Target, an acylphosphatase from Katanobacteria: MKCVKCIVSGKVQGVGFRWSVKHEADTLKIKGYAENLSDGSVEILACGDNGNIEKIMEWLNKGGPMFAKIGNVRLHEVSLDQMPDTFETR

Starting nanobody: QVQLQESGGGLVQPGGSLRLSCAASGRTFGIVAMSWFRQAPGKEREFVATAYWSDGSTFYADSVQGRFTVSRDNAKNTVYLQMNSLKPEDTAVYYCAIGLRVSSSGKENYWGQGTQVTVSS

Structure prediction before any mutation:
Amino acid sequence: MKCVKCIVSGKVQGVGFRWSVKHEADTLKIKGYAENLSDGSVEILACGDNGNIEKIMEWLNKGGPMFAKIGNVRLHEVSLDQMPDTFETR
Amino acid sequence: QVQLQESGGGLVQPGGSLRLSCAASGRTFGIVAMSWFRQAPGKEREFVATAYWSDGSTFYADSVQGRFTVSRDNAKNTVYLQMNSLKPEDTAVYYCAIGLRVSSSGKENYWGQGTQVTVSS
Repeated sequence: MKCVKCIVSGKVQGVGFRWSVKHEADTLKIKGYAENLSDGSVEILACGDNGNIEKIMEWLNKGGPMFAKIGNVRLHEVSLDQMPDTFETR
Repeated sequence: QVQLQESGGGLVQPGGSLRLSCAASGRTFGIVAMSWFRQAPGKEREFVATAYWSDGSTFYADSVQGRFTVSRDNAKNTVYLQMNSLKPEDTAVYYCAIGLRVSSSGKENYWGQGTQVTVSS
């Protein structure tokens, strides 16, 4: 079980990106959120099994959601006091 | 080469309902998802709803959750958008889009020409 936070830039707002990430995360039993940021990027918190975190990150690196154009993905591991129970879009 | 044909738009009073259809023709192997987007005058196009082809799951933008239902007919390569409890802010051109996985690194998107939905008293 680990948590990562990542910032995804590119054409990622208004294109169904957050909901596509939620769909992929739910399939992989990943919890957290995808949130639009004011600079046009999306922040993703992803908590789950280490192998499944690697799978969702690989999916993003291969282009991710069908209608988005991903420019850059920056990530780091984080530690949380409370684990999320769901994956939300914000 | 995929062609998308939307239909079902029109003028409706607030609280009314419309059903949009979008039929895909041409090369339709490798469908991942068919989706609805909308664009109001002076605004950027925004996501509305998606139907995934593999497992039939659906998801919706928050602004339409509980009012709109997307469904699919795999035999006809057609997606539908049932729009209930319509509000003036739902006024927009509605676009159908299809996403295809065409290779290990490739994805292709195709878009329809749009159908106008106007919600006005």

The site spans two neighboring parts of the target: a helix bearing W19 and H23, and loops that include V15, G16 and the stretch from G63 to A68. The nanobody starts with its CDR2 against the helix and framework residue F47 against the target's V15 and G16. Its CDR1, CDR3 and framework residue F37 gather around the target's M66 and F67. Residues are numbered sequentially along each chain, not by an antibody scheme.

All structures and binding effects here come from computation, and none has been measured. Every mutation is in the binder, and each mutant is built on and compared with the baseline, meaning the best design up to that point.

If I introduce V32L, does predicted binding go down?

Yes, it drops. In the baseline, V32 of CDR1 rests against the target's M66. Leucine is also hydrophobic, but it is longer and branches farther from the backbone, so it may fit that space poorly. The mutant has no reliable modelled pose, which leaves this an inference. The starting design remains the baseline.

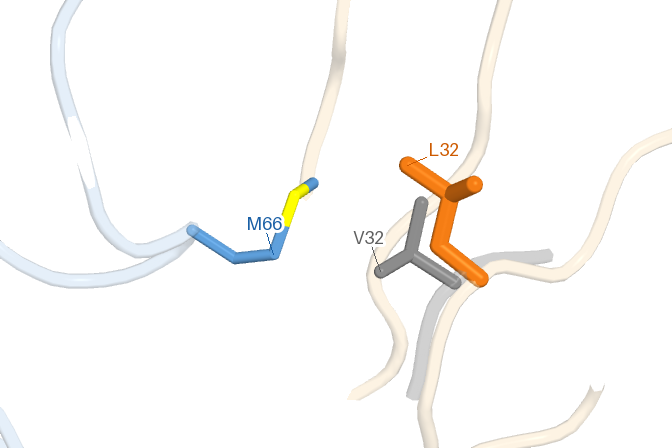
V32L beside the target's M66, with the old side chain in gray, the new one in orange and target residues in blue. Each close-up shows one of several predicted models, with close polar atoms joined by dashes; a bond that most other predictions lack is treated as absent in the text.

Would swapping the baseline for the S57N mutant improve predicted binding?

No, it is a lateral move. S57 in CDR2 hydrogen-bonds to the target's H23, whereas asparagine only grazes that ring. Elsewhere, the binder's D62 comes to lie against the target's W19, which may offset the loss. The mutation is not kept.

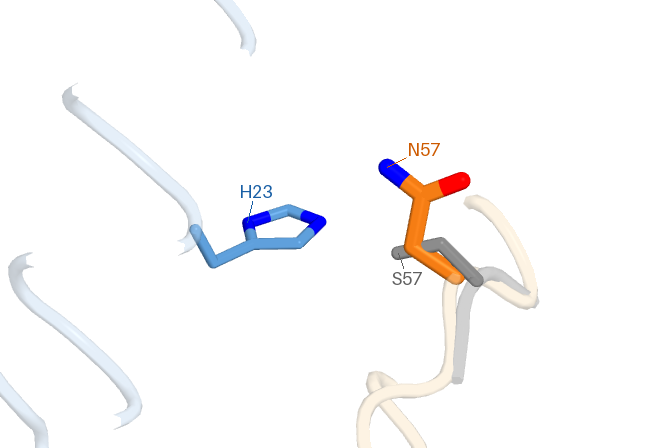
S57N near the target's H23, with the old binder laid onto the new pose.

What is the expected effect of V32I+F59D+I98R on binding?

It is expected to diminish binding greatly. In the baseline, V32 meets the target's M66, F59 of CDR2 lies against the target's W19, and I98 of CDR3 brushes the target's F67. Two of the mutations put charges beside aromatic surfaces, and trading the F59 ring for a small carboxylate looks especially costly. No dependable pose emerges, however, and the mutations cannot be judged separately. The baseline stays.

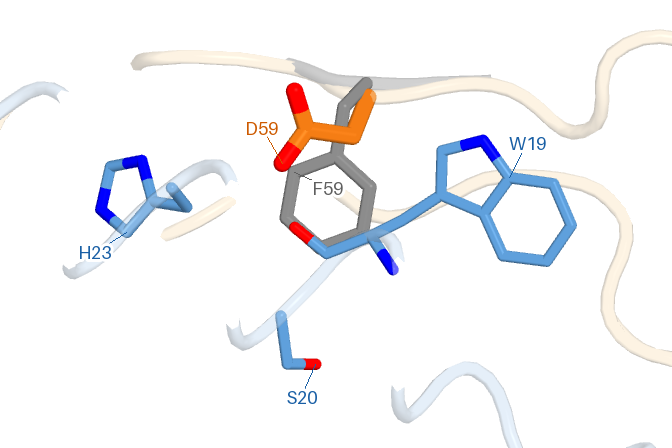
F59D with the target's W19, S20 and H23.

Does L100Y make the binder bind better in the model?

No, predicted binding stays about the same. L100 in CDR3 makes only glancing contact with the target's M66, and tyrosine does no more. This position seems to lie at the edge of the interface, where a larger ring finds little to hold. Leucine is retained.

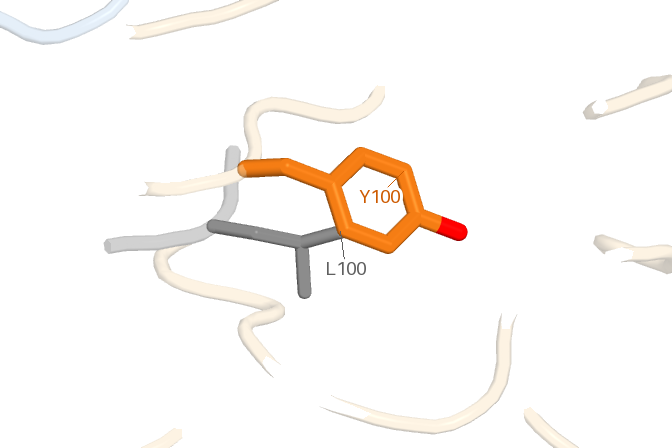
L100Y, with no target residue close enough to be drawn.

Is predicted binding diminished in the Y52S+S57G+R101I mutant?

Yes, severely. Y52 of CDR2 lies against the target's H23 and S57 hydrogen-bonds to it, while R101 of CDR3 skims the target's G64 and M66. Shrinking both CDR2 residues removes a ring and a hydroxyl that engage the same histidine, plausibly loosening the hold on the helix. The mutant cannot be placed with confidence, and R101I may contribute too. None of the three is kept.

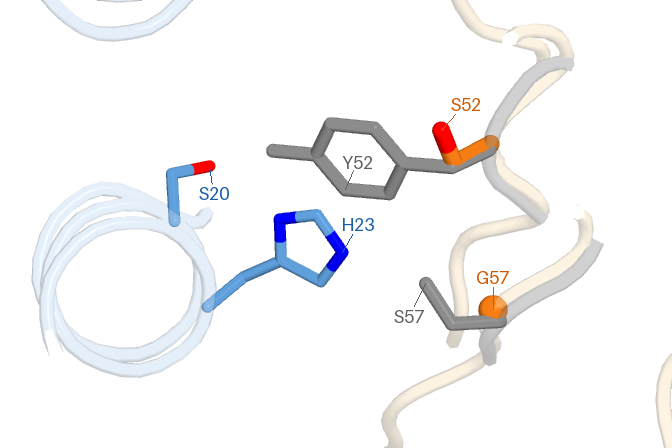
Y52S+S57G near the target's S20 and H23, with the mutant laid onto the baseline's pose.

Is Y52F tolerated without loss of predicted affinity?

Yes, and predicted affinity even improves. Tyrosine contacts the target's H23, while phenylalanine sits against both H23 and S20. The binder's F59 also gains contact with the target's K22. The only chemical difference is a hydroxyl, so removing it probably lets the ring settle more snugly on the helix. Y52F becomes the baseline.

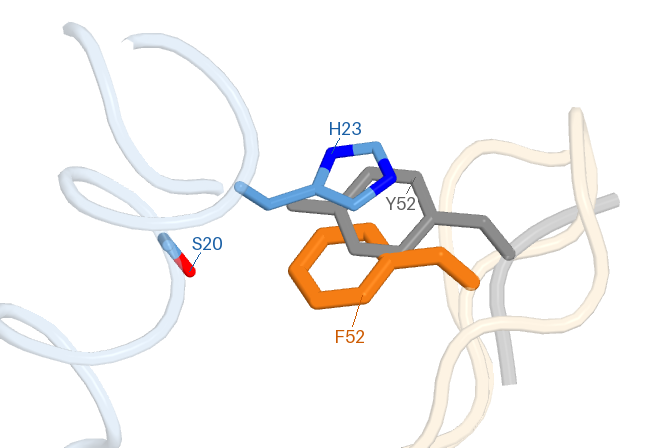
Y52F with the target's S20 and H23.

If I now introduce S57R, does modelled binding go down?

No, it goes up. In this baseline, S57 makes only slight contact with the target's H23. Arginine lies along H23 and reaches the target's D26, forming a salt bridge. It also comes near the target's positively charged K22, but the new attraction apparently outweighs that repulsion. Length and charge together may explain why arginine helps where the short, neutral asparagine did not. The baseline is now Y52F+S57R.

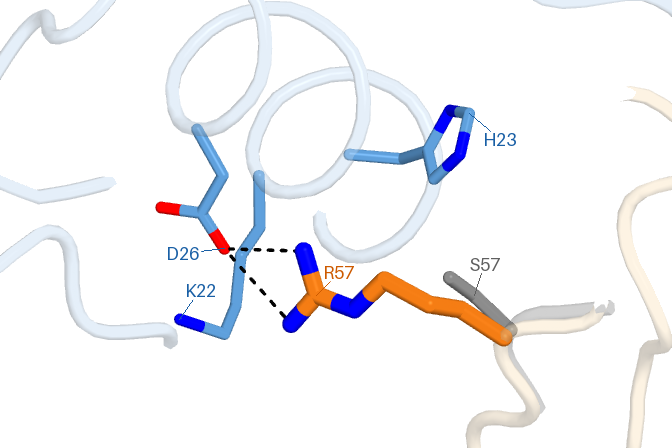
S57R with the target's K22, H23 and D26.

Would moving to F52Y+S105D+N109P improve predicted binding?

No, it is a major setback. Restoring tyrosine at 52 keeps contact with the target's H23 but gives up S20. In CDR3, S105 grazes the target's K62, and aspartate makes no lasting contact despite its opposite charge. Proline at 109 touches the target's M66 and F67 but cannot donate the hydrogen bond that N109 makes to the M66 backbone.

The binder's S35 also loses the target's F67, and its D55 loses the target's H23. The earlier single mutation suggests that tyrosine accounts for some of the drop, but the shares are unknown. The baseline is unchanged.

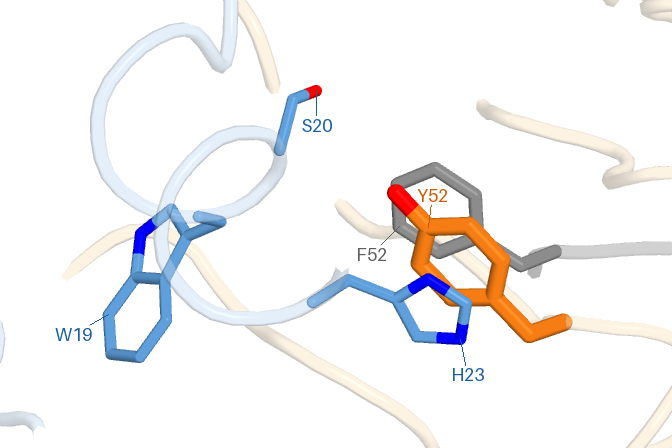
F52Y with the target's W19, S20 and H23.

How is A97Y+S105D+N109L expected to affect binding?

It is expected to weaken binding sharply. A97 and N109, both in CDR3, flank the target's F67, and N109 also bonds to the target's M66 backbone. Tyrosine may overfill the space that alanine leaves for F67, and leucine has no polar group for that bond. S105D again alters a marginal contact with the target's K62. With no trustworthy pose, these remain possibilities, and the mutant is dropped.

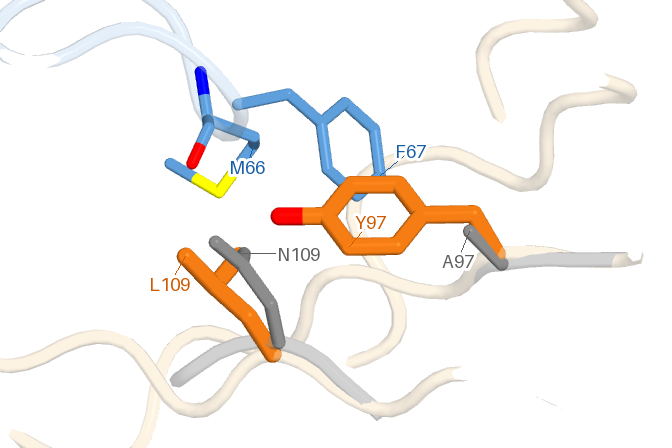
A97Y+N109L near the target's M66 and F67, with the mutant laid onto the baseline's pose.

Does M34R+S54N+N109Q make the binder bind better, as modelled?

Yes, predicted binding goes up. Position 34 in CDR1 has no persistent target contact as either methionine or arginine. Position 54 in CDR2 just brushes the target's H23 before and after. Glutamine at 109 stays against the target's F67 but loses the hydrogen bond to the M66 backbone. These contacts do not explain the gain, and no single mutation can take the credit. All three join Y52F+S57R in the baseline.

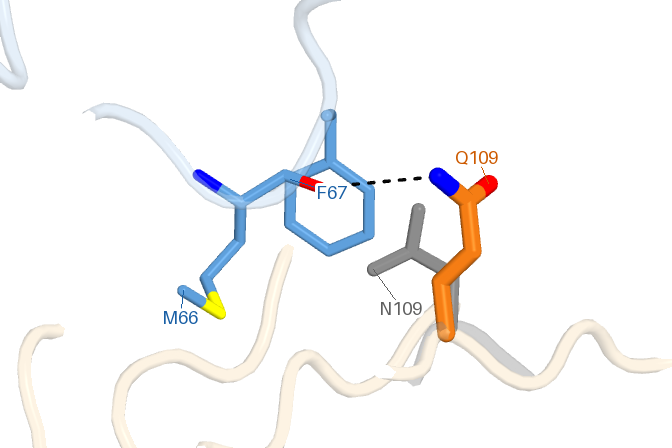
N109Q with the target's M66 and F67.

Is modelled binding diminished in the G99A+S104Y+S105A mutant?

Yes, greatly. All three positions are in CDR3. In this baseline, G99 lightly touches the target's M66 and F67, S104 grazes the target's K62, and S105 rests against that lysine. Adding a methyl at 99 and a ring at 104 while removing the hydroxyl at 105 could reshape the loop, but no convincing pose is available to show it. The baseline stands.

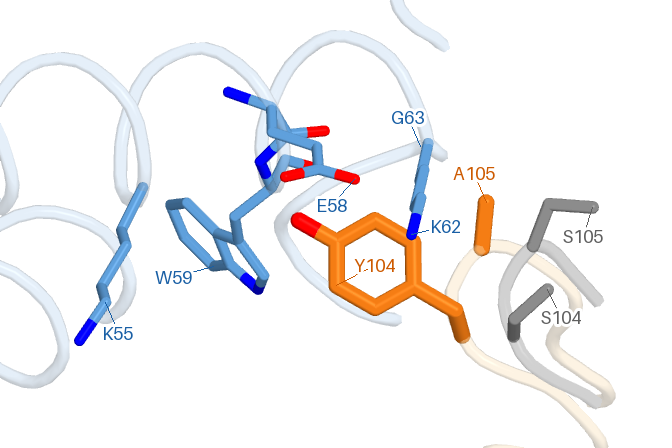
S104Y+S105A near the target's W59, K62 and G63, with the mutant laid onto the baseline's pose.

Is G99A alone tolerated without loss of predicted affinity?

No, much of the predicted affinity is lost. Alanine makes fuller contact with the target's M66 and F67 than glycine does, yet the binder's S105 loses its contact with the target's K62. More local contact is therefore no guarantee of a better design. Glycine may allow a backbone shape or a close approach that even a methyl disrupts. This mutation could by itself account for the previous result, and G99 stays.

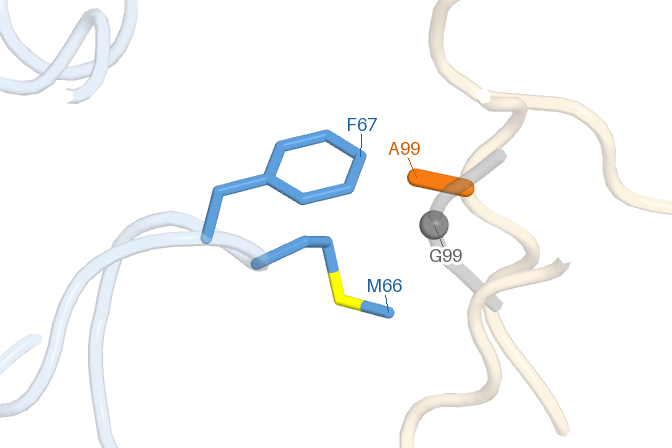
G99A with the target's M66 and F67.

If I introduce S105E+K107R+Q109N, does predicted binding fall?

No, it holds about steady. Glutamate at 105 lies against the target's K62 as serine does, without forming a salt bridge. K107 in CDR3 hydrogen-bonds to the target's backbone at G63, P65 and A68, while arginine bonds to G64 instead and keeps the contact with M66. Asparagine at 109 regains its bond to the target's M66 backbone and still meets F67. Gains and losses may cancel, and the baseline is retained.

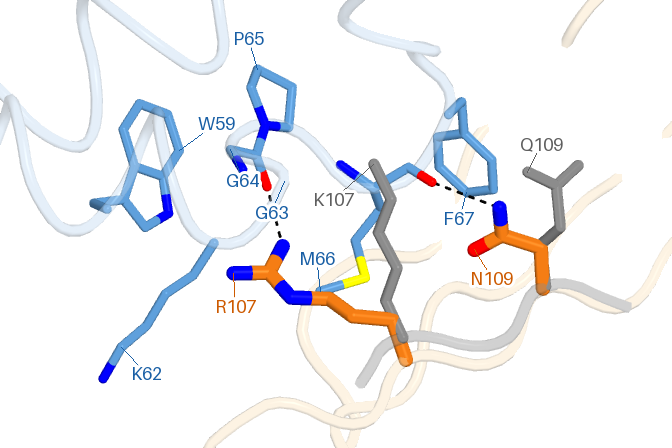
K107R+Q109N beside the target's loop from G63 to F67.

Would exchanging the baseline for G99L+R101S+Q109L improve predicted binding?

No, it is a large setback. Leucine puts far more bulk at 99 than alanine, which was already costly beside the target's M66 and F67. Serine is probably too short to keep the hydrogen bond that R101 now makes to the target's G64 backbone, and Q109L removes an amide next to the target's F67. The model finds no assured pose, so G99L is only a likely cause. None is carried forward.

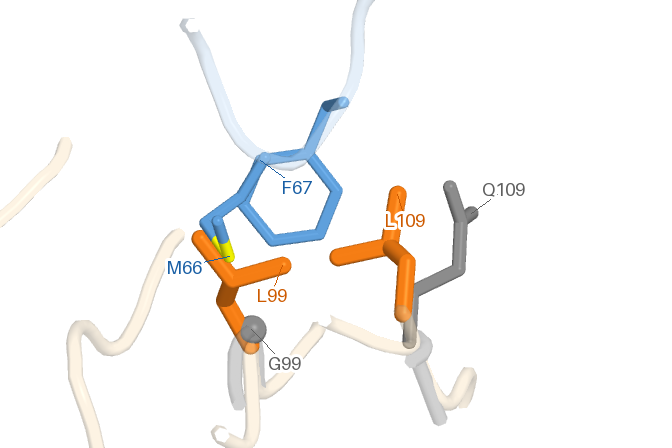
G99L+Q109L near the target's M66 and F67, with the mutant laid onto the baseline's pose.

What effect is F52W+G99S+K107Y expected to have on binding?

It is expected to reduce binding steeply. Tryptophan may be too large where F52 meets the target's S20 and H23. Serine again adds a side chain at 99, and tyrosine lacks the charged amine with which K107 holds the target's loop backbone. Any of these could matter, and the mutant's pose is too uncertain to say more. The baseline remains.

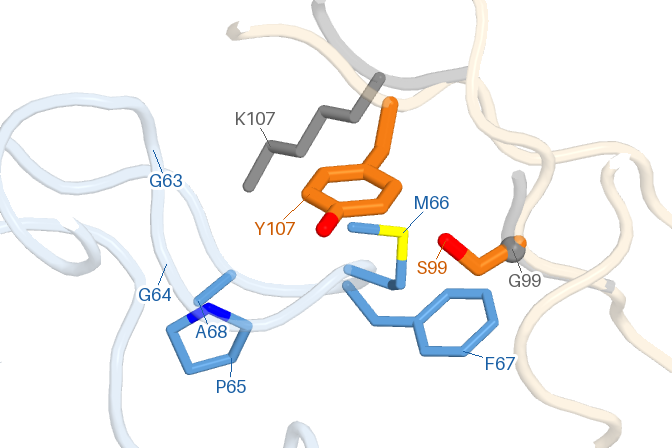
G99S+K107Y near the target's loop from G63 to A68, with the mutant laid onto the baseline's pose.

Does R57F+I98F+G99D give better predicted binding?

No, it is predicted to bind far worse. Phenylalanine at 57 cannot form the salt bridge with the target's D26. I98F enlarges a residue that only skims the target's F67, and G99D puts a charge next to the target's hydrophobic M66 and F67. No credible pose emerges to separate these effects, and the mutant is set aside.

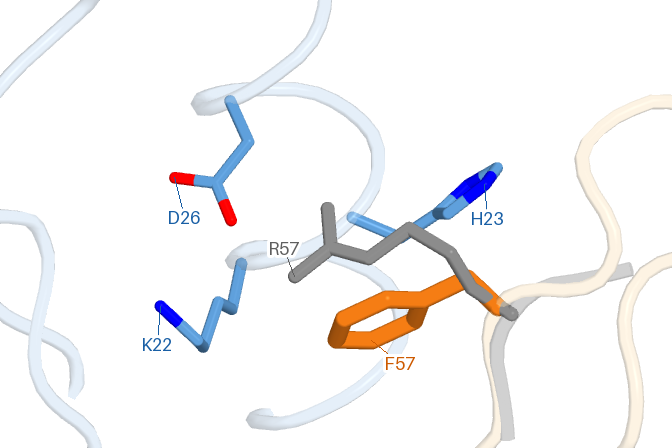
R57F near the target's K22, H23 and D26, with the mutant laid onto the baseline's pose.

The best design overall carries M34R+Y52F+S54N+S57R+N109Q. It is predicted to bind far better than the starting nanobody, with moderate confidence in its modelled interface.

Its sequence: QVQLQESGGGLVQPGGSLRLSCAASGRTFGIVARSWFRQAPGKEREFVATAFWNDGRTFYADSVQGRFTVSRDNAKNTVYLQMNSLKPEDTAVYYCAIGLRVSSSGKEQYWGQGTQVTVSS

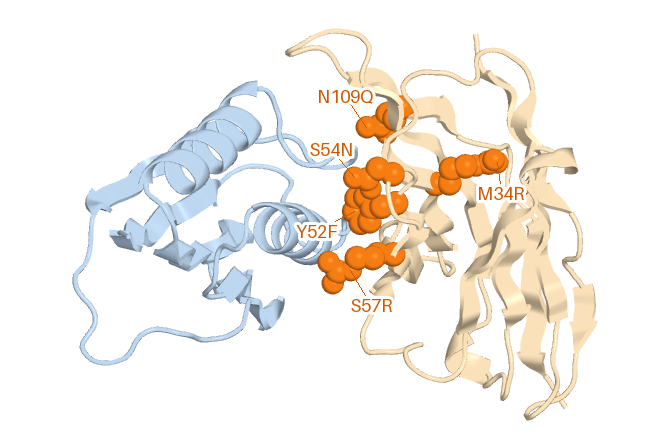
The whole final complex, with the target in pale blue, the binder in pale orange and the side chains that differ from the start as orange spheres.

What does this target want from a binder?

Along the target's helix, the predictions favor aromatic rings and a long, positively charged side chain. The binder's F52 covers S20 and H23 and is preferred to tyrosine, its F59 spans W19, K22 and H23, and its R57 pairs with D26. The binder's D55 adds a hydrogen bond to H23, while its F47 covers V15, G16 and W19 and bonds backbone to backbone with G14.

At the target's M66 and F67, the predictions favor a close fit without added bulk. The binder's V32 meets M66, and its S35, F37, A97, Q109 and W111 surround F67. Either asparagine or glutamine appears workable at 109. The target's loop backbone suits long hydrogen-bond donors, supplied by the binder's R101 and K107.

The clearest changes to avoid are leucine at 32 and a side chain at 99, where even alanine carries a large predicted cost. Stripping the rings from 52 or 59, enlarging 97 or 98, and placing leucine or proline at 109 also look unfavorable, though that evidence comes only from combined mutations.